How can a small protein grip a helical surface where oily side chains lie among polar and charged ones? It has to cover the hydrophobic groups without leaving polar groups cut off from both water and a partner. This is the problem posed by the target, a DUF2508 family protein from Companilactobacillus, or possibly one domain of it.

Target sequence: MLQVKPKSVIYRRSQTPISDERQTVIDEISKESVYLERAIDNLQHQFEHMDQLRKNYSDLFSSPFLMLKLEGSLLNAYSLRKCYDAELRKLVAESD

The starting design is a minibinder of 64 residues with two helices: MNLSPEERRADQERYRRIVNGYFDGALAELDAAIARAQGPRSEANLEQIKRDTEDIKREVNAFL

This is the structural model for those sequences.
Amino acid sequence: MLQVKPKSVIYRRSQTPISDERQTVIDEISKESVYLERAIDNLQHQFEHMDQLRKNYSDLFSSPFLMLKLEGSLLNAYSLRKCYDAELRKLVAESD
Amino acid sequence: MNLSPEERRADQERYRRIVNGYFDGALAELDAAIARAQGPRSEANLEQIKRDTEDIKREVNAFL
């Protein structure tokens, strides 16, 4: 059973001055990341409730393909979140 | 519990409403992320996640 509850990532900005252009990119990626994190939270709740339905109602899940699709979608979302995190850290660090 | 057919059907309907709420919530957040996507590298991945979520929602509702 896959129960992955990754924690929210808190992004800290550098104390050194960052150009307005770089700050704009950081802000846009940060907004994208917030929406993605909220989508992940919803997909995780979906997974939990569908797993409970599967336990209680076998006729709903005569095929395991549905849970595999949702698991795959979550893994794709986690991978994309890691990409956003890495890009943000790189942009903040480059302010040096 | 899930002993009688009528109780099972009512419980299945309750779970259907709960999971559709989360499906619709995820789709709304994915739409917002797609609208802000920075170039094609993230847009395509977000759109694939959205399509998978829509397909799963359709399949769940077909069962229930």
């Amino acid at each position: 059973m896959l129960q992955v509850k990754p924690k929210s990532v808190i992004y800290r900005r550098s104390q050194t001055p960052i150009s307005d252009e770089r700050q704009t990119v950081i802000d846009e990626i940060s907004k994208e990341s917030v929406y993605l994190e909220r989508a992940i939270d919803n997909l995780q709740h979906q997974f939990e409730h569908m797993d409970q339905l599967r336990k209680n109602y076998s006729d709903l899940f005569s095929s395991p393909f549905l849970m595999l699709k949702l698991e795959g979608s979550l893994l794709n979302a986690y991978s994309l979140r890691k990409c956003y995190d890495a890009e943000l850290r790189k942009l903040v660090a480059e302010s040096d | 519990m899930n002993l009688s057919p009528e109780e099972r059907r009512a419980d299945q309907e309750r779970y259907r409403r709960i999971v559709n709420g989360y499906f619709d919530g995820a789709l709304a957040e994915l739409d917002a992320a797609i609208a802000r996507a920075q170039g094609p590298r993230s847009e395509a991945n977000l759109e694939q996640i959205k399509r998978d979520t829509e397909d799963i929602k359709r399949e769940v509702n077909a069962f229930l």

All structures and binding outcomes here come from computation, not from experiment. Each trial makes one replacement in the baseline, the best design up to that point.

## Trial 1: Position 30

What happens on changing leucine 30 to arginine, where the binder's first helix rests against target Ala39?

The replacement is predicted to impair binding severely, and leucine stays. No reliable bound arrangement emerges, so the new contacts are unknown. A long, charged side chain probably suits this nonpolar contact poorly.

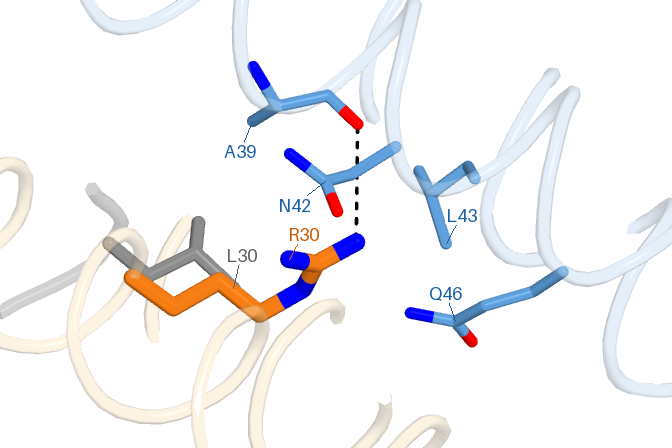
Leucine 30 to arginine, with the old side chain in gray, the new one in orange, and target Ala39, Asn42, Leu43 and Gln46 in blue. Each close-up shows one of several predicted models, with close polar atoms joined by dashes; only those that persist from model to model count as bonds in the text.

## Trial 2: Position 46

In the binder's second helix, Leu46 touches target Leu80. How does leucine 46 to methionine fare?

It is predicted to impair binding and is set aside. The binder can no longer be placed with confidence. Both residues are hydrophobic, so leucine's branched, less flexible shape may be what matters.

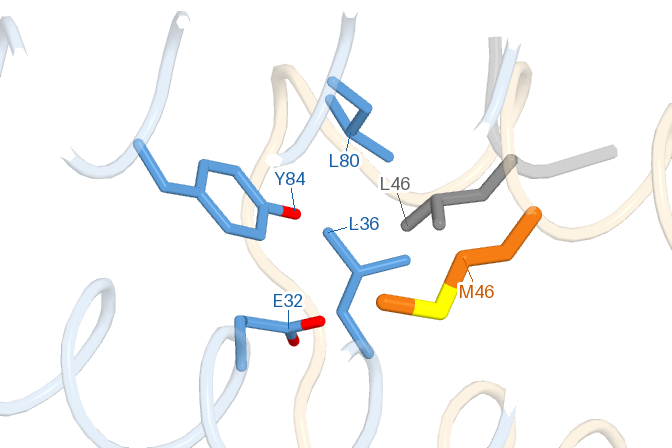
Leucine 46 to methionine, shown with target Leu36, Leu80 and Tyr84.

## Trial 3: Position 45

The neighbouring binder residue, Asn45, also lies against target Leu80. What follows from changing asparagine 45 to arginine?

Binding is predicted to improve, and Arg45 enters the baseline. It keeps the Leu80 contact and hydrogen bonds to target Ser79, while the backbone of binder Ala37 loses its hydrogen bond to target Glu32. Arginine's reach may help in this particular design, though the new bond need not be the cause.

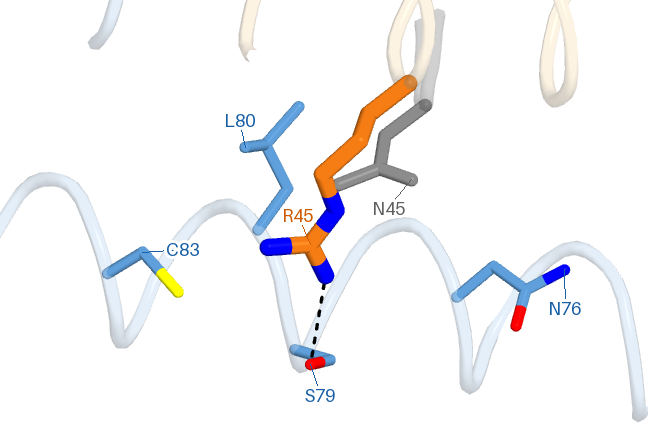
Asparagine 45 to arginine, beside target Asn76, Ser79 and Leu80.

## Trial 4: Position 32

What does alanine 32 to tyrosine do where the binder's first helix meets target Tyr35?

This replacement is predicted to impair binding, so the baseline stands. The new ring still touches Tyr35, and binder Ser42 gains a hydrogen bond to target Tyr84. These contacts do not explain the decline.

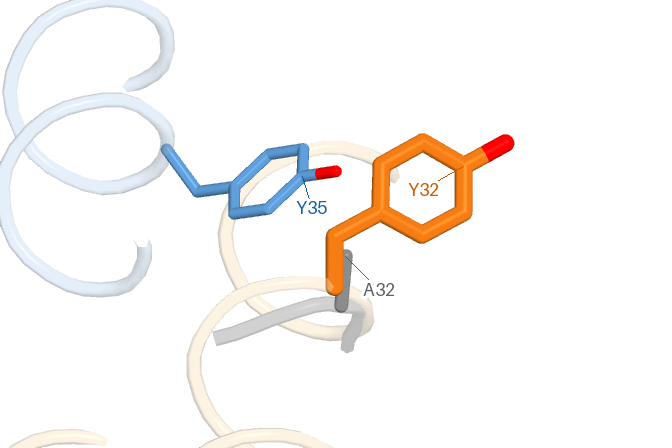
Alanine 32 to tyrosine, next to target Tyr35.

## Trial 5: Position 8

Early in the first helix, binder Arg8 leans on target Tyr57 and forms a salt bridge with target Asp59. What is the effect of arginine 8 to valine?

It is predicted to impair binding, and arginine remains. Valine makes no lasting target contact. Binder Gln12 also loses target Tyr57, and binder Tyr22 loses target Asn42 and His49, although binder Ala37 regains its backbone bond. Valine probably lacks the length and charge to secure this end of the helix.

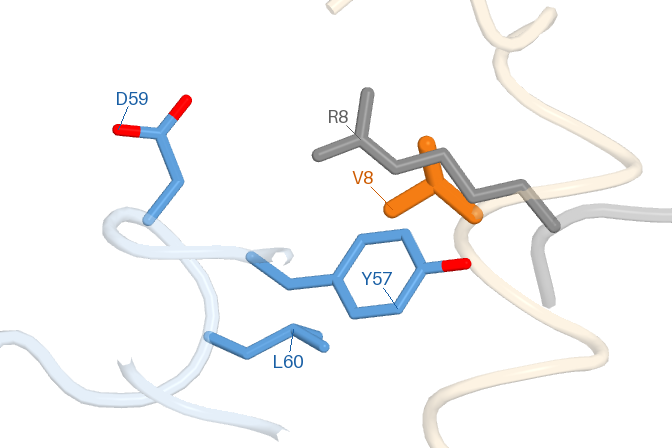
Arginine 8 to valine, with target Tyr57, Asp59 and Leu60.

## Trial 6: Position 33

Binder Ala33, in the first helix, only grazes target Glu32 and Tyr35. What comes of changing alanine 33 to leucine?

The change is predicted to impair binding and is dropped. Leucine contacts target Glu32, Tyr35 and Leu36, and binder Arg45 gains a hydrogen bond to target Asn76. However, binder Gln38 loses its contact with target Glu28 and its backbone bond to Glu32. The added bulk may displace the binder's loop.

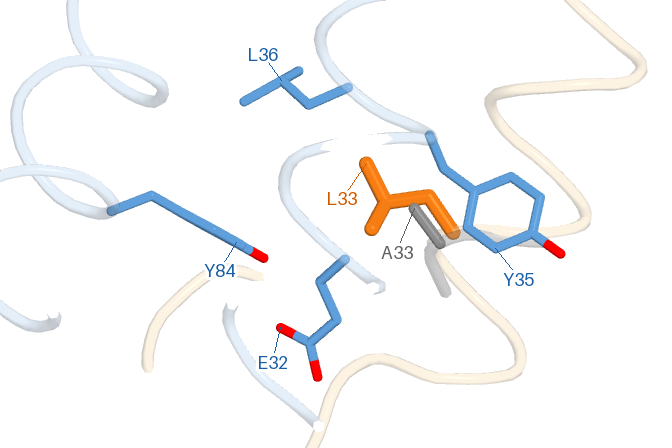
Alanine 33 to leucine, among target Glu32, Tyr35 and Leu36.

## Trial 7: Position 56

How does the design respond to isoleucine 56 to valine, where the binder's second helix lies against target Lys69 and Leu70?

Valine is predicted to impair binding, so isoleucine stays. Both contacts persist, and hydrogen bonds appear from binder Thr53 to target Ser73 and from the binder's Ala37 backbone to target Glu32. With one carbon fewer, valine may fill the space less snugly.

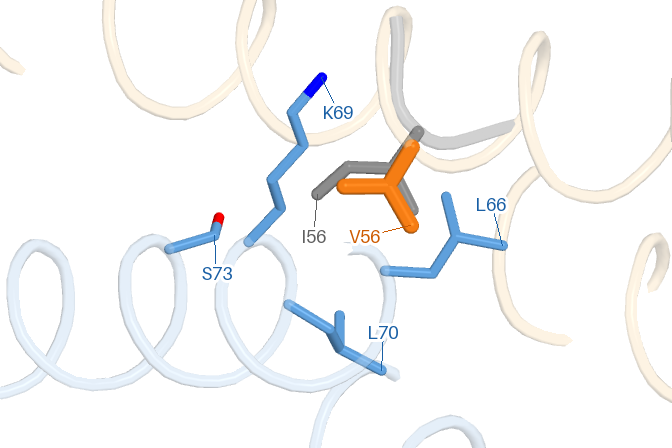
Isoleucine 56 to valine, with target Leu66, Lys69, Leu70 and Ser73.

## Trial 8: Position 32

Binder Ala32 still sits against target Tyr35. What about alanine 32 to lysine?

This is predicted to improve binding, and Lys32 is carried forward. It keeps the Tyr35 contact but brings its positive charge near target Arg38, normally a drawback. Its flexible chain may lie along the ring better than alanine or tyrosine can, though the contacts leave the gain unexplained.

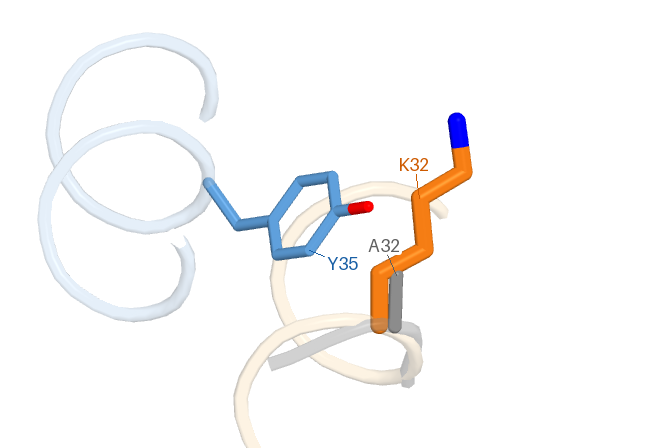
Alanine 32 to lysine, beside target Tyr35.

## Trial 9: Position 26

Within the first helix, binder Ala26 touches target Leu43. What results from alanine 26 to phenylalanine?

The replacement is predicted to impair binding greatly, and alanine is retained. No dependable model of the complex results. The helices likely approach too closely here to admit a ring, however well it matches leucine chemically.

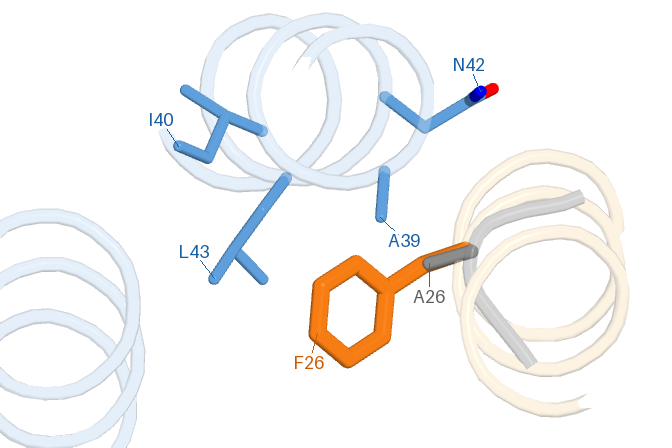
Alanine 26 to phenylalanine, with target Ala39, Ile40 and Leu43.

## Trial 10: Position 45

Binder Arg45 hydrogen bonds to target Ser79 and touches target Leu80. How does arginine 45 to tyrosine compare?

Tyrosine is predicted to impair binding sharply and is not kept. The Leu80 contact survives, but the Ser79 bond goes, and binder Ile56 loses touch with target Leu66. Asparagine also lacked that bond, so a poor fit of the rigid ring may be the larger problem.

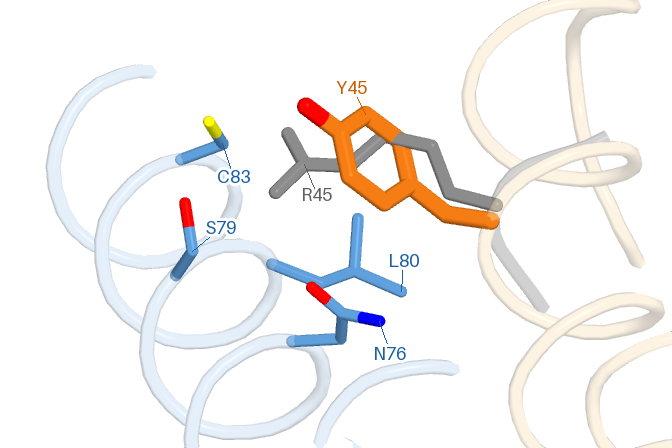
Arginine 45 to tyrosine, near target Ser79, Leu80 and Cys83.

## Trial 11: Position 64

At the binder's C-terminus, Leu64 rests on target Leu53. What does leucine 64 to phenylalanine bring?

It is predicted to improve binding, so Phe64 joins the baseline. The ring reaches target Phe61 as well as Leu53, and binder Glu59 now lies against target Lys69. The chain end probably has room for a larger group to cover this hydrophobic patch.

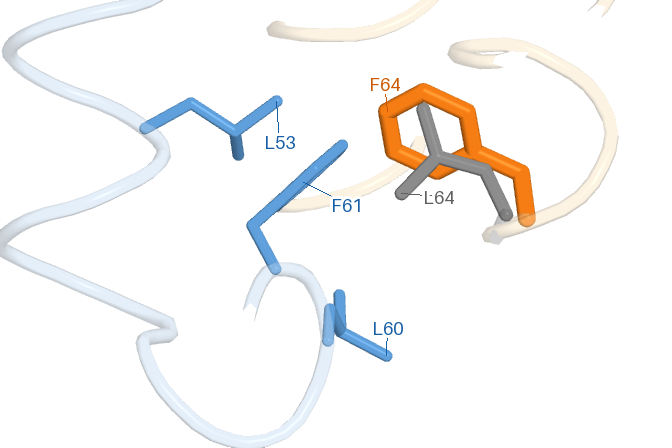
Leucine 64 to phenylalanine, with target Leu53, Leu60 and Phe61.

## Trial 12: Position 55

Binder Asp55, in the second helix, has no consistent partner on the target. Does aspartate 55 to glutamate alter the prediction?

Predicted binding is essentially unchanged, and aspartate stays. The longer side chain does form a salt bridge with target Lys69. Its benefit may be offset by the cost of shedding water and immobilizing two flexible chains.

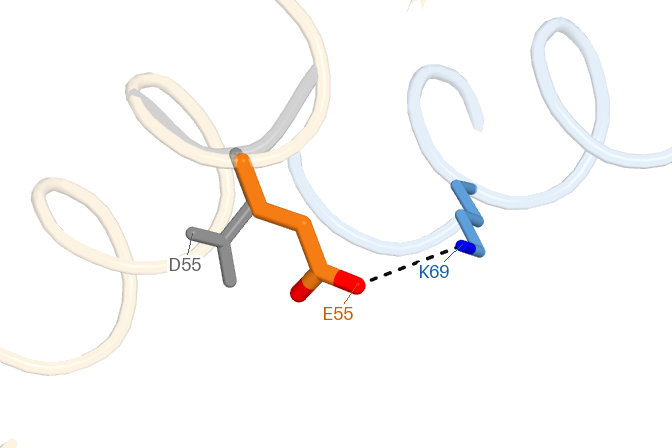
Aspartate 55 to glutamate, alongside target Lys69.

## Trial 13: Position 63

Closing the second helix, binder Phe63 contacts target Leu60, Phe61 and Leu66. Where does phenylalanine 63 to leucine lead?

The replacement is predicted to improve binding and becomes part of the baseline. Leucine keeps Phe61 and Leu66 but gives up Leu60, while binder Ile49 trades target Asn76 for Leu80. A smaller side chain may let the helix settle more comfortably.

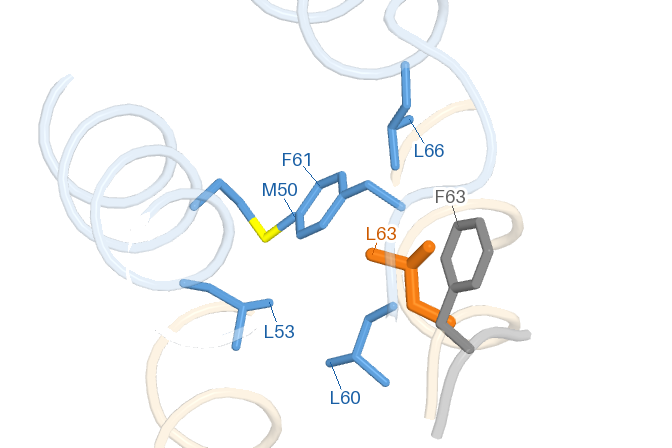
Phenylalanine 63 to leucine, among target Leu60, Phe61 and Leu66.

## Trial 14: Position 12

What happens with glutamine 12 to leucine, where the binder's first helix touches target Tyr57 and Leu60?

Modelled binding holds about level, leaving glutamine in place. Leucine retains only the Tyr57 contact, which suggests that neither the amide nor its side chain's contact with Leu60 is essential.

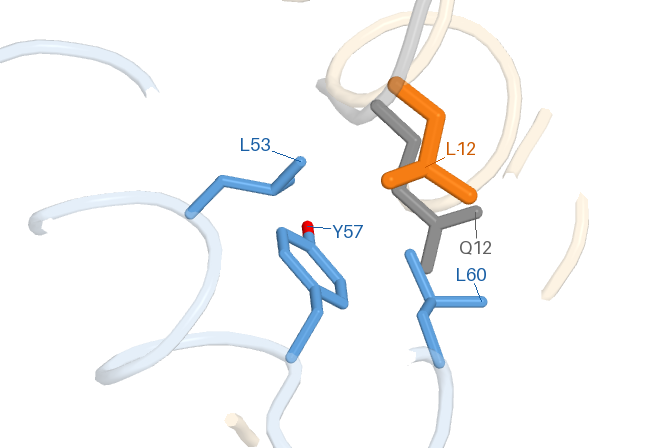
Glutamine 12 to leucine, with target Leu53, Tyr57 and Leu60.

## Trial 15: Position 36

At the end of the first helix, binder Arg36 forms a salt bridge with target Glu28 and touches target Tyr35 and the similarly charged Lys31. How does arginine 36 to lysine turn out?

There is little predicted difference in binding, so arginine remains. Lysine merely brushes target Glu28, Glu32 and Tyr35. Losing an attraction and a repulsion together may roughly cancel out.

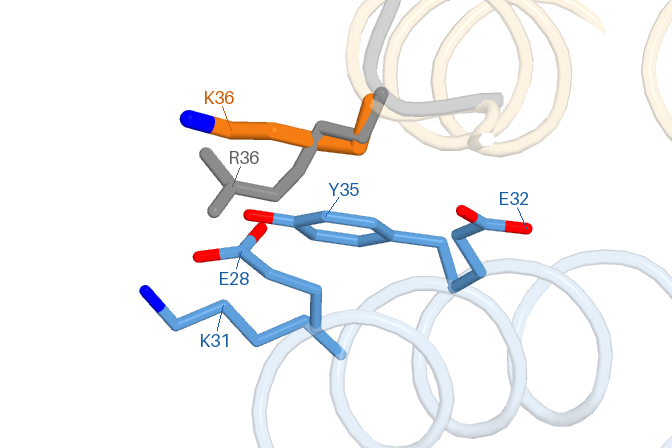
Arginine 36 to lysine, near target Glu28, Lys31 and Tyr35.

## Trial 16: Position 63

Binder Leu63 sits against target Phe61 and Leu66. What is the result of leucine 63 to tryptophan?

Tryptophan is predicted to impair binding heavily, and leucine stays. The ring adds target Met50 and Leu60 to those contacts. Elsewhere some contacts form, but binder Ala26, Ile49 and Glu59 lose their packing against target Ala39, Leu80 and Lys69, respectively. The bulk probably shifts the binder, consistent with leucine also outranking phenylalanine.

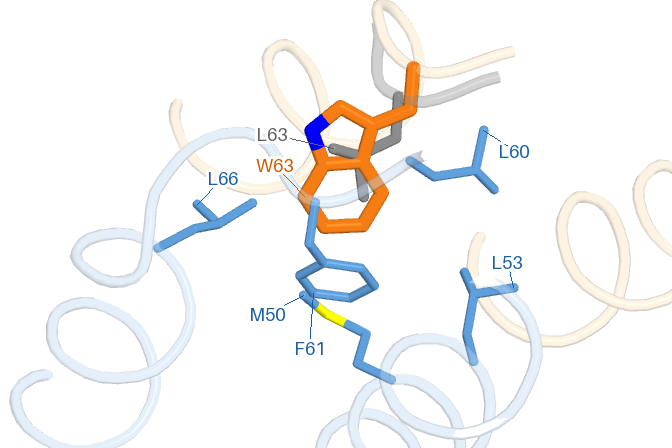
Leucine 63 to tryptophan, with target Met50, Leu60, Phe61 and Leu66.

## Trial 17: Position 45

Binder Arg45 still engages target Ser79 and Leu80. What does reverting arginine 45 to asparagine do in the present baseline?

Binding is predicted to stay about the same, and arginine is kept. Asparagine holds Leu80 without the Ser79 bond, and binder Met1 picks up target Asn56. Arginine's earlier advantage therefore seems to depend on the rest of the design.

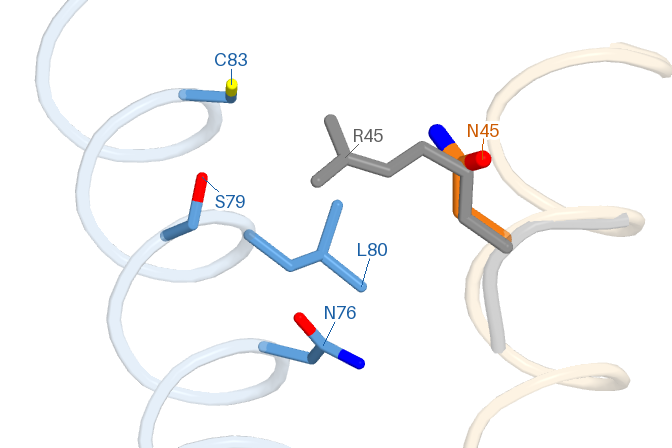
Arginine 45 to asparagine, beside target Asn76, Ser79 and Leu80.

## Trial 18: Position 29

In the first helix, binder Glu29 lies against target Arg38 and Ala39. What follows from glutamate 29 to tryptophan?

Predicted binding scarcely moves, so the baseline stands. Tryptophan keeps both contacts and adds target Tyr35. The extra packing may only repay the loss of a negative charge near Arg38.

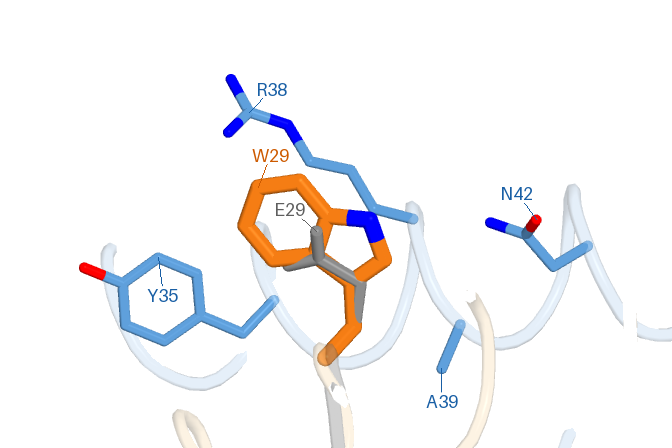
Glutamate 29 to tryptophan, with target Tyr35, Arg38 and Ala39.

## Trial 19: Position 37

In the loop between the helices, binder Ala37 makes only faint contact with target Glu32. How does alanine 37 to leucine fare?

It is predicted to impair binding, and alanine remains. Leucine presses against Glu32, while binder Glu29, Arg41 and Arg45 gain contacts with target Tyr35, Ile29 and Asn76, respectively. Covering a charged carboxylate with an oily group may cost more than these contacts return.

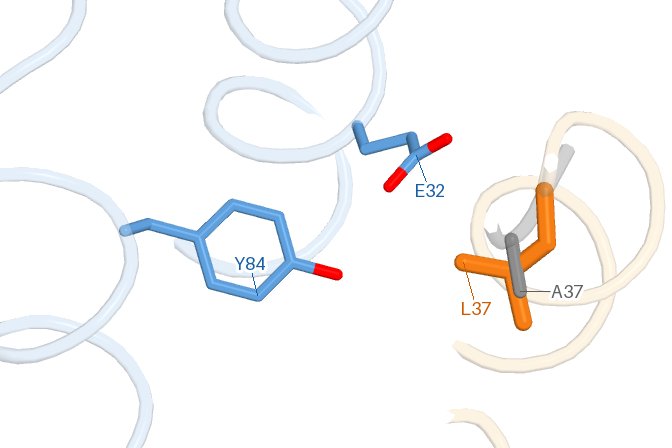
Alanine 37 to leucine, near target Glu32 and Tyr84.

## The resulting design

The best design overall has this sequence: MNLSPEERRADQERYRRIVNGYFDGALAELDKAIARAQGPRSEARLEQIKRDTEDIKREVNALF

It combines alanine 32 to lysine, asparagine 45 to arginine, phenylalanine 63 to leucine and leucine 64 to phenylalanine. Together they are predicted to improve binding greatly over the start, with a confidently modelled interface.

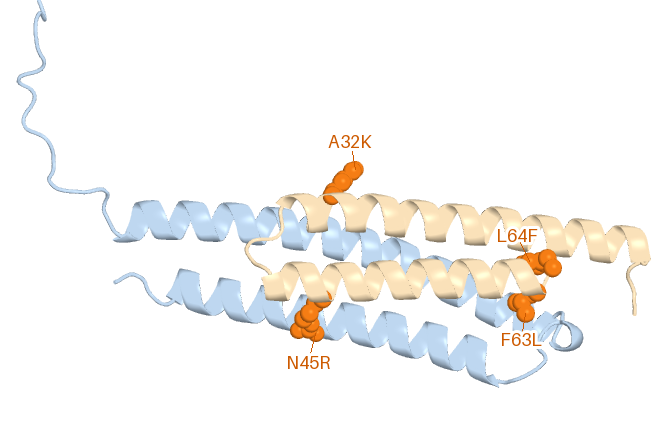
The whole final complex, with the target in pale blue, the binder in pale orange and the side chains that differ from the start as orange spheres.

Against this target, the predictions favor closely fitted nonpolar side chains: binder Ala26 and Leu30 at target Ala39 and Leu43, binder Leu46 at target Leu80, and binder Ile56 at target Lys69 and Leu70. At the target's patch of Leu53, Phe61 and Leu66, they prefer leucine at binder position 63 and phenylalanine at 64.

Around these contacts, they favor binder Arg8 paired with target Asp59, lysine at binder position 32 beside target Tyr35, and arginine or asparagine at binder position 45. Binder positions 12, 29, 36 and 55 tolerate the replacements tried.

The predictions argue against arginine at binder position 30, methionine at 46, shortening to valine at 8 or 56, aromatic rings at 26, 32, 45 or 63, and added bulk at 33 or 37. They favor a side chain that fits its space over one that simply touches more of the target.